Substitutions in a minibinder against a NUDIX hydrolase

The target was a NUDIX hydrolase from Desulfuromonas.

Target sequence: MEAVAETADYLKLTMEKPEWFFRQSGVIPYRWHQGQLQVLLVTTRRRRHWIIPKGIIEPDMSPAESAVNEAWEEAGLRGSLHRLAVGEYRYAKWGGMCTVQVFLFRVAQIEEDWPEAGIRWRQWLSVEEAAHRVREPEMGRILERLPWLVSQSDTEDNLLGTGETP

Starting binder: SWEERRERYARLGEEAAKSFQAAVEQGDLKKARSIMLSMLRHGKRALQAFLEFLLADPDYSEMAAELFDEFFDDDPDDDDDDR

Here is the predicted structure of the unmutated complex.
Amino acid sequence: MEAVAETADYLKLTMEKPEWFFRQSGVIPYRWHQGQLQVLLVTTRRRRHWIIPKGIIEPDMSPAESAVNEAWEEAGLRGSLHRLAVGEYRYAKWGGMCTVQVFLFRVAQIEEDWPEAGIRWRQWLSVEEAAHRVREPEMGRILERLPWLVSQSDTEDNLLGTGETP
Amino acid sequence: SWEERRERYARLGEEAAKSFQAAVEQGDLKKARSIMLSMLRHGKRALQAFLEFLLADPDYSEMAAELFDEFFDDDPDDDDDDR
């Protein structure tokens, strides 16, 4: 047991986060509900903040693939990812700055049983409320543009097929 | 598929966790670190599976929880509830 405690201290002292930890991607999940554009946000793991679903881009994944995986894992969403990222935002973590590439995600289905259901809350919000709810001003500014972004790119030519994502 | 990737990561993490436990029992800190670095190189999901396996072992659960928070807590660094 002393060996376990000594190992934990050693690892925390000597292990740096690799550079790719600081490159992340995520999605703005949206739907039209009764004629209104809505955005789904999730909480952080400790439920202190509302964020878009996002995560570290794995070494063997594209930013787009990673963003779709996070939509499923963190928020229980299935749908179609817009082909091109629409912006990015940054936040401080691990003594450095994480950059999050942001994609639009048209939600087709929301599942009640999903990987992080016991950890995170999720909530549909108006675009205005979502923009005020997120912590980072850069993310809020992207959300303010969402109605325009959706109107310009919500066509079949710009979407990956439903069910073709991991 | 997501399920196939998840299974692959679970097997990789379990194998690495057993080797890690052996290294810890031998007092081989450099080997334990090397095994964890190997999981990082595979990606965050491999590291997560590795730590989850260790969480299930009572002798390692506190260590695994501390490392999990170190690598996977997603609140910003300067998060202060007073802000």

Every structure and binding change described here was predicted by computation, not measured.

The first variant changed Trp2 to Tyr in helix 1, and Lys44 to Ala and Arg45 to His in helix 3. The predicted outcome was a gain in binding over the starting design. Tyr2 still lay against the target's Trp72 and Glu73. Ala44 and His45 gave up salt bridges to target glutamates, but both kept backbone hydrogen bonds to Glu58, and Ala44 now touched the target's Trp20. Shorter side chains may have fitted better here, though no one substitution could be credited. This variant became the parent, the design on which further changes were made.

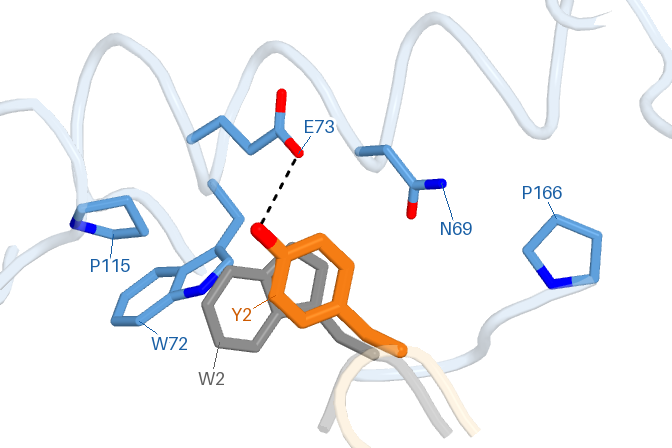
Trp2 to Tyr, with the old side chain gray, the new one orange, and target residues including Trp72 and Glu73 blue. The close-ups each come from a single predicted structure, whose polar contacts are dashed; the text counts only contacts that most of the models share.

Following His42 to Lys in helix 2, Leu55 to Met in helix 3 and Pro76 to Arg in the tail, modelled binding was about unchanged. Positions 42 and 55 had little contact with the target. Arg76 formed a salt bridge with the target's Glu136 but sat near its positive Arg135, so attraction and repulsion may have cancelled. The parent was kept.

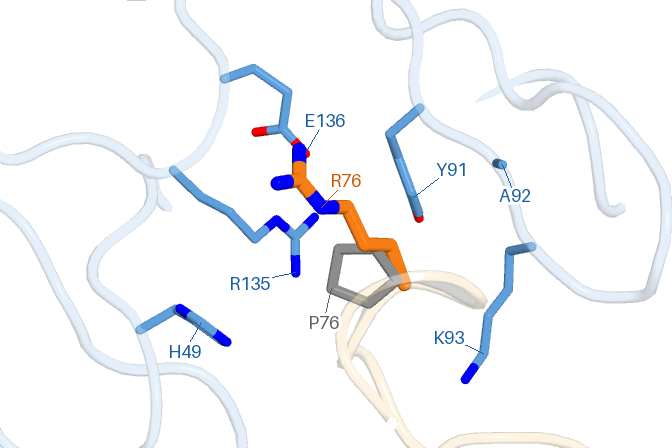
Pro76 to Arg, near the target's Tyr91, Arg135 and Glu136.

When His42 to Lys was applied alone, predicted binding stayed flat. Either side chain only grazed the target's Pro59, leaving the added charge without an evident partner, and the substitution was dropped.

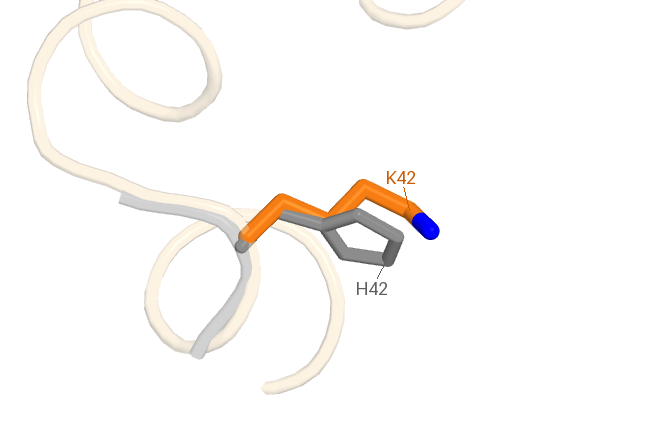
His42 to Lys, with no target residue close enough to draw.

For Phe20 to Val in helix 1, with Leu29 to Asn and Ala32 to Gln in helix 2, computed binding was lower. Val20 no longer reached the target's Leu11, and Asn29 lost the leucine's packing against Glu6, Thr7 and Tyr10 on the same target helix. Gln32 added a hydrogen bond to that Thr7, apparently too little to make up for the lost packing. The parent stayed.

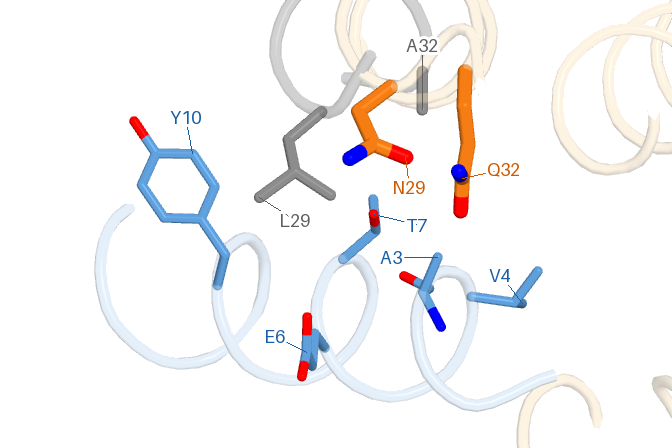
Leu29 to Asn and Ala32 to Gln, beside the target's Ala3, Thr7 and Tyr10.

Predicted engagement of the target held steady with Leu29 to Tyr. The ring lay against the target's Glu6 and Tyr10 and made a hydrogen bond to Glu6, while contact with Thr7 disappeared. It looked like an even trade, and leucine was retained.

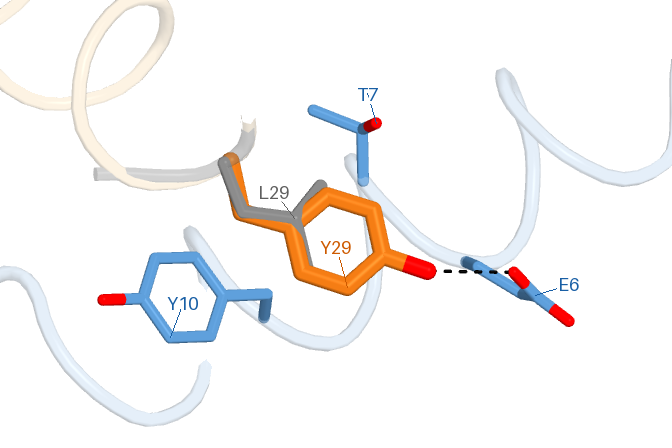
Leu29 to Tyr, with the target's Glu6, Thr7 and Tyr10.

The next variant combined Glu66 to Asp in helix 4 with Asp74 to Tyr and Asp81 to His in the tail. The predicted advantage went to the parent, by a wide margin. Asp74 had formed a salt bridge with the target's Arg120 and a hydrogen bond to the backbone of its Arg45. The bulky, neutral tyrosine did neither, resting on the target's Lys93 instead. The shorter Asp66 lost a salt bridge to the target's Lys12, and position 81 made no lasting contact either way. Lost charge pairing was a plausible cause.

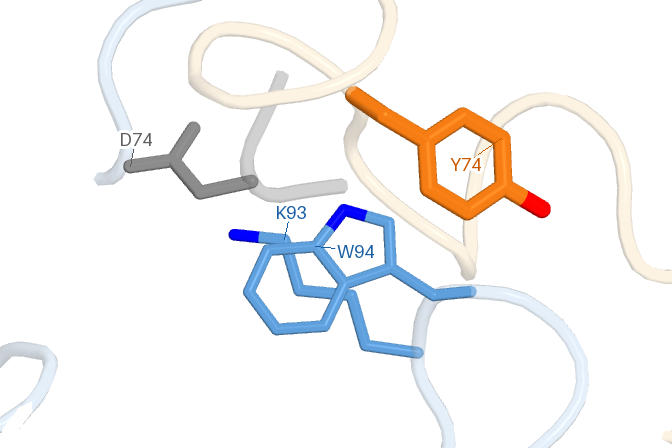
Asp74 to Tyr near the target's Lys93 and Trp94, with the old binder overlaid on the new pose.

The modelled outcome for Glu25 to Lys, in helix 1, was a wash. Neither residue made consistent contact with the target, which probably explained why reversing the charge mattered so little. Glutamate stayed.

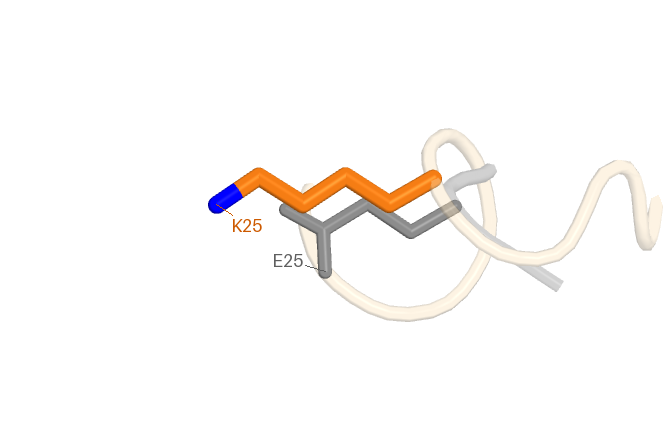
Glu25 to Lys, with no target residue near enough to show.

After Arg5 to Met and Phe20 to Tyr in helix 1, plus Phe68 to Val in helix 4, the complex showed severely impaired predicted binding. Met5 still touched the target's Met61 but could not replace the arginine's salt bridges to Glu58 and Asp60. Tyr20 exchanged nonpolar packing on the target's Leu11 for a hydrogen bond to Thr7, and the small Val68 fell short of the target's Arg45. Each substitution removed something, so the blame could not be apportioned. None was kept.

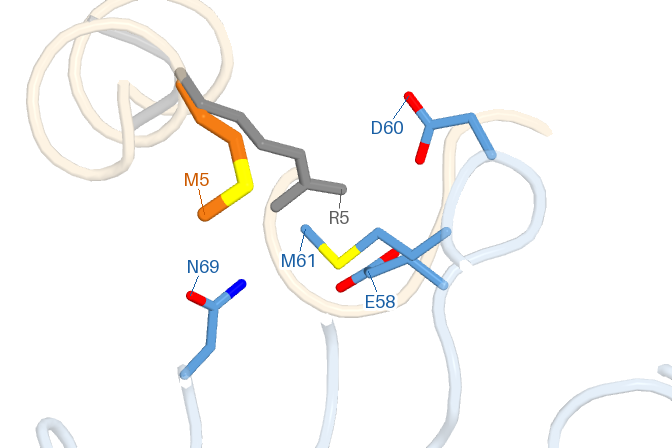
Arg5 to Met, beside the target's Glu58, Asp60 and Met61.

When Phe71 to Trp was introduced in helix 4, predicted binding went up. Phenylalanine had nestled among the target's Met15, Lys17 and Phe21, and tryptophan kept those contacts while also reaching Pro18. The binder's Ala44 and Phe72 now met the target's Phe21 as well. The larger ring seemed to fill this mostly nonpolar patch more completely, and the variant became the new parent.

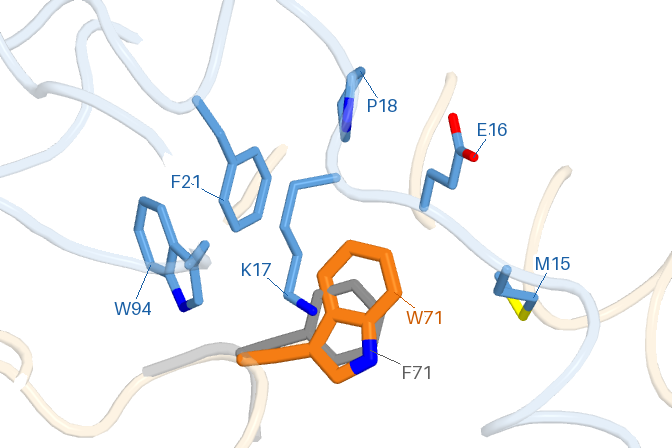
Phe71 to Trp, among the target's Met15, Lys17, Pro18 and Phe21.

For Leu40 to Phe in helix 2, Asp59 to Glu in the loop before helix 4, and Asp74 to Lys, computed binding was far lower. The binder shifted on the target. Phe40 lost the leucine's packing on the target's Trp20 and Phe21, though it touched Met15, and Glu59 gained a hydrogen bond to the backbone of the target's Met1. Lys74 held none of the aspartate's contacts, as might be expected of a positive charge introduced near target arginines. The variant was set aside.

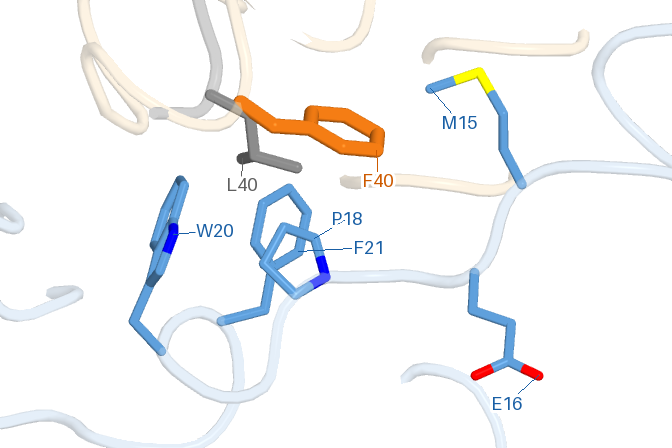
Leu40 to Phe, with the target's Met15, Pro18, Trp20 and Phe21.

Predicted engagement waned sharply in the variant carrying Leu40 to Ser, Tyr60 to Asn in the loop before helix 4, and Asp75 to Tyr in the tail. The small, polar Ser40 kept the target's Pro18 but lost Trp20 and Phe21, and Asn60 lost the target's Val4. Tyr75 traded hydrogen bonds with the target's Thr44 and Lys93 for one with Glu136. Reduced hydrophobic packing was a likely contributor, and the parent stood.

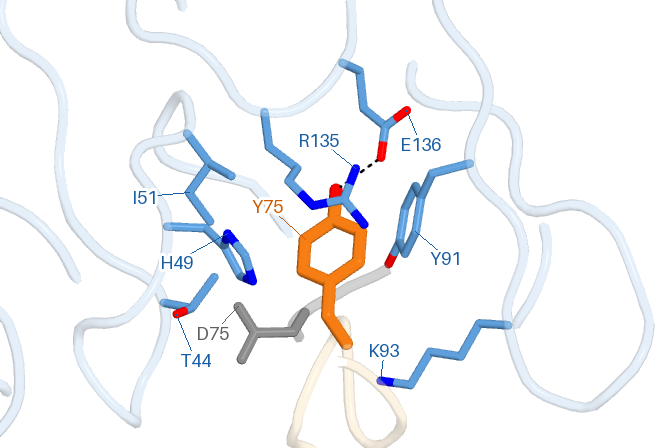
Asp75 to Tyr, near the target's Thr44, His49, Arg135 and Glu136.

Asp73 to Glu, at the start of the tail, tied with the parent in predicted binding. The longer acid kept the salt bridge and backbone hydrogen bond to the target's Lys93, while the salt bridge to Arg46 became simple packing. Either acid appeared to serve, and aspartate remained.

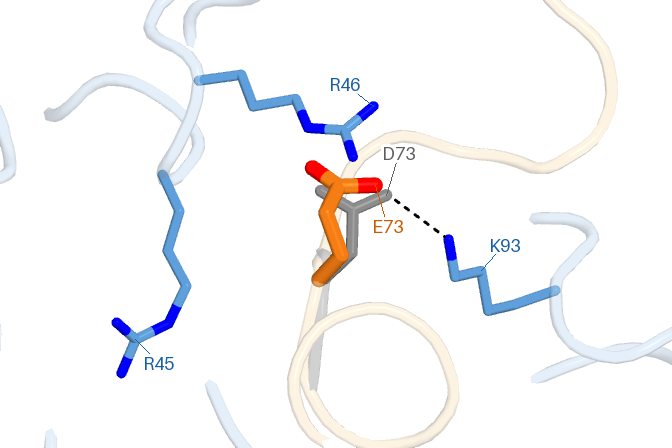
Asp73 to Glu, with the target's Arg45, Arg46 and Lys93.

The computed outcome for Tyr2 to Ala was neither a gain nor a loss. Alanine gave up the ring's contacts with the target's Trp72, Glu73 and Pro115, while the binder's His45 picked up a hydrogen bond to the target's Glu70. Tyrosine was kept but seemed dispensable, hinting that the first variant owed more to its helix 3 substitutions.

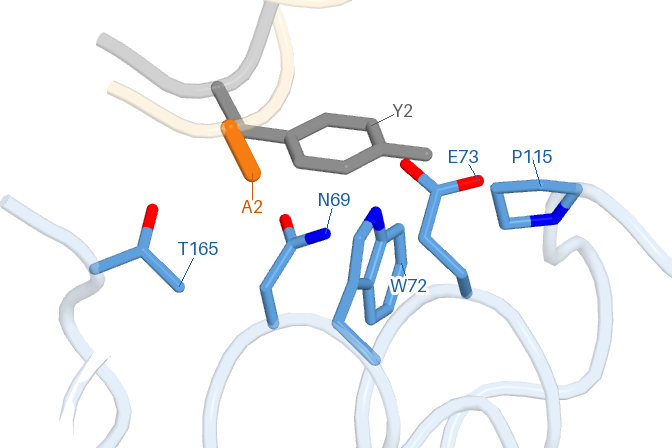
Tyr2 to Ala, near the target's Asn69, Trp72, Glu73 and Pro115.

Following Asp75 to Gly, the complex showed essentially unchanged predicted binding. The backbone hydrogen bond to the target's Lys93 survived, but contacts with its Thr44, Arg48 and His49 vanished. The contacts did not readily explain why this cost so little. Glycine was not carried forward.

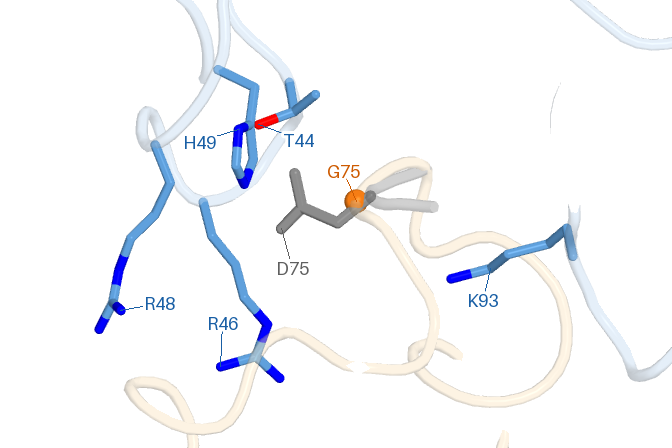
Asp75 to Gly, with the target's Thr44, Arg48, His49 and Lys93.

When Glu66 to Gln was applied, modelled binding stayed level, and the parent was retained. The neutral amide lost the salt bridge to the target's Lys12, so that pair apparently contributed little. This pointed to Asp74 to Tyr as the likelier source of the large drop in the earlier variant containing Asp66.

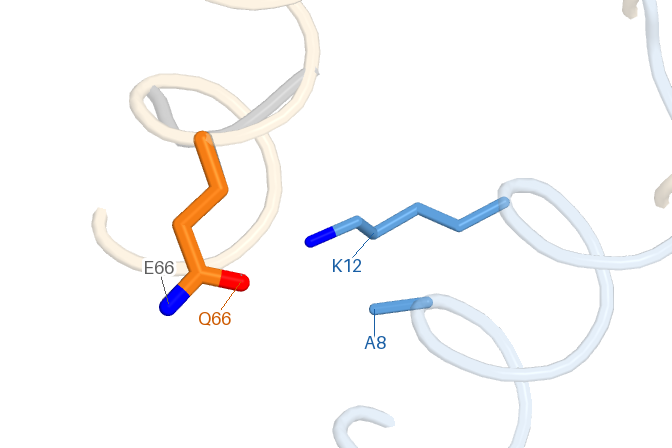
Glu66 to Gln, beside the target's Ala8 and Lys12.

For Arg33 to Met, in helix 2, predicted binding was steady. Methionine could not reproduce the hydrogen bonds to the target's Thr14, but it covered Tyr10, Leu11 and Met15 as arginine had. The nonpolar stretch of the side chain may have been the useful part. Arginine stayed.

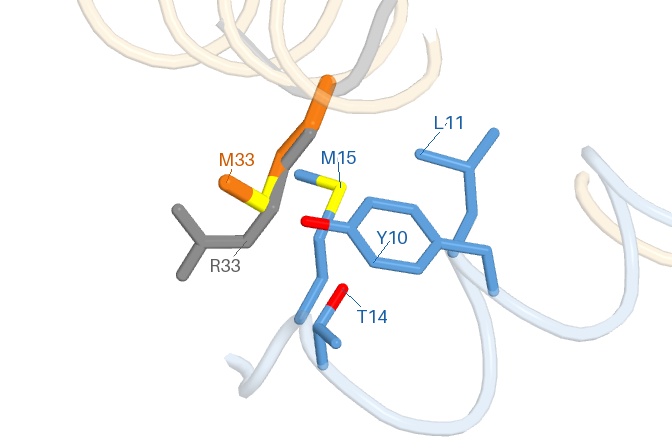
Arg33 to Met, with the target's Tyr10, Leu11, Thr14 and Met15.

Computed engagement persisted about unchanged with Tyr2 to Ile, Leu29 to Gln and, in helix 4, Leu67 to Ile. Ile2 still touched the target's Trp72, and Gln29 lay on its Tyr10 while hydrogen bonding to the backbone of Glu6. Ile67 only brushed the target's Leu11. The result agreed with the tolerance already seen at positions 2 and 29, and the parent was kept.

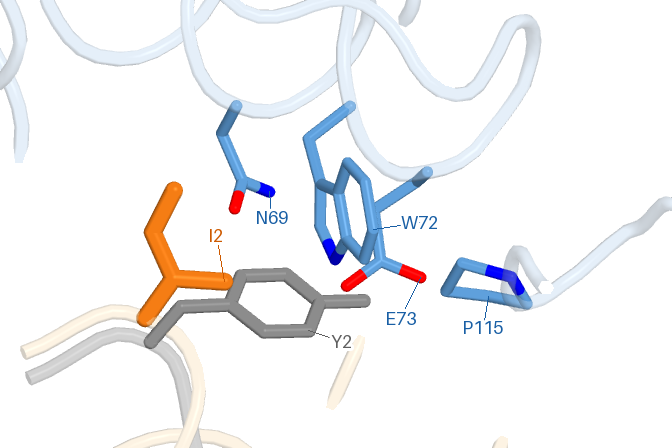
Tyr2 to Ile, near the target's Asn69, Trp72, Glu73 and Pro115.

The best design carried Trp2 to Tyr, Lys44 to Ala, Arg45 to His and Phe71 to Trp, and was predicted to bind far better than the start.

Final binder: SYEERRERYARLGEEAAKSFQAAVEQGDLKKARSIMLSMLRHGAHALQAFLEFLLADPDYSEMAAELFDEWFDDDPDDDDDDR

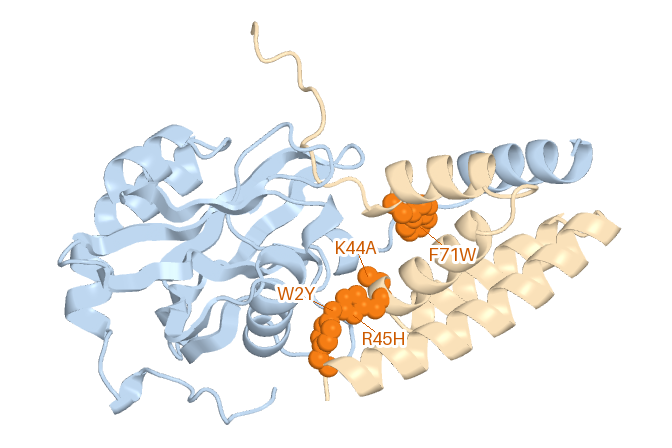
The final complex, with the target pale blue, the binder pale orange and the substituted side chains as orange spheres.

The predictions favored a binder that closely covered the target's nonpolar patch around Met15, Pro18, Trp20 and Phe21. Tryptophan at binder position 71 was the only substitution shown to help alone, while Ala44 and His45 helped as part of a group. The favored design also kept Leu40 on that patch, Phe20 on the target's Leu11, and the acidic Asp74 paired with the target's Arg120. Every variant replacing one of those three fared worse, though always with other substitutions present. Thinner evidence supported a positive Arg5 facing the target's Glu58 and Asp60, and aromatic rings at binder positions 60 and 68.

Binder positions 2, 29, 33, 66, 73 and 75 each tolerated some change, and lysine at 25 or 42 added nothing. The predictions argued against resizing Leu40, shrinking Phe20 or making it more polar, and removing the negative charge at position 74. In variants that made those changes, new hydrogen bonds did not make up for the lost packing and charge pairs.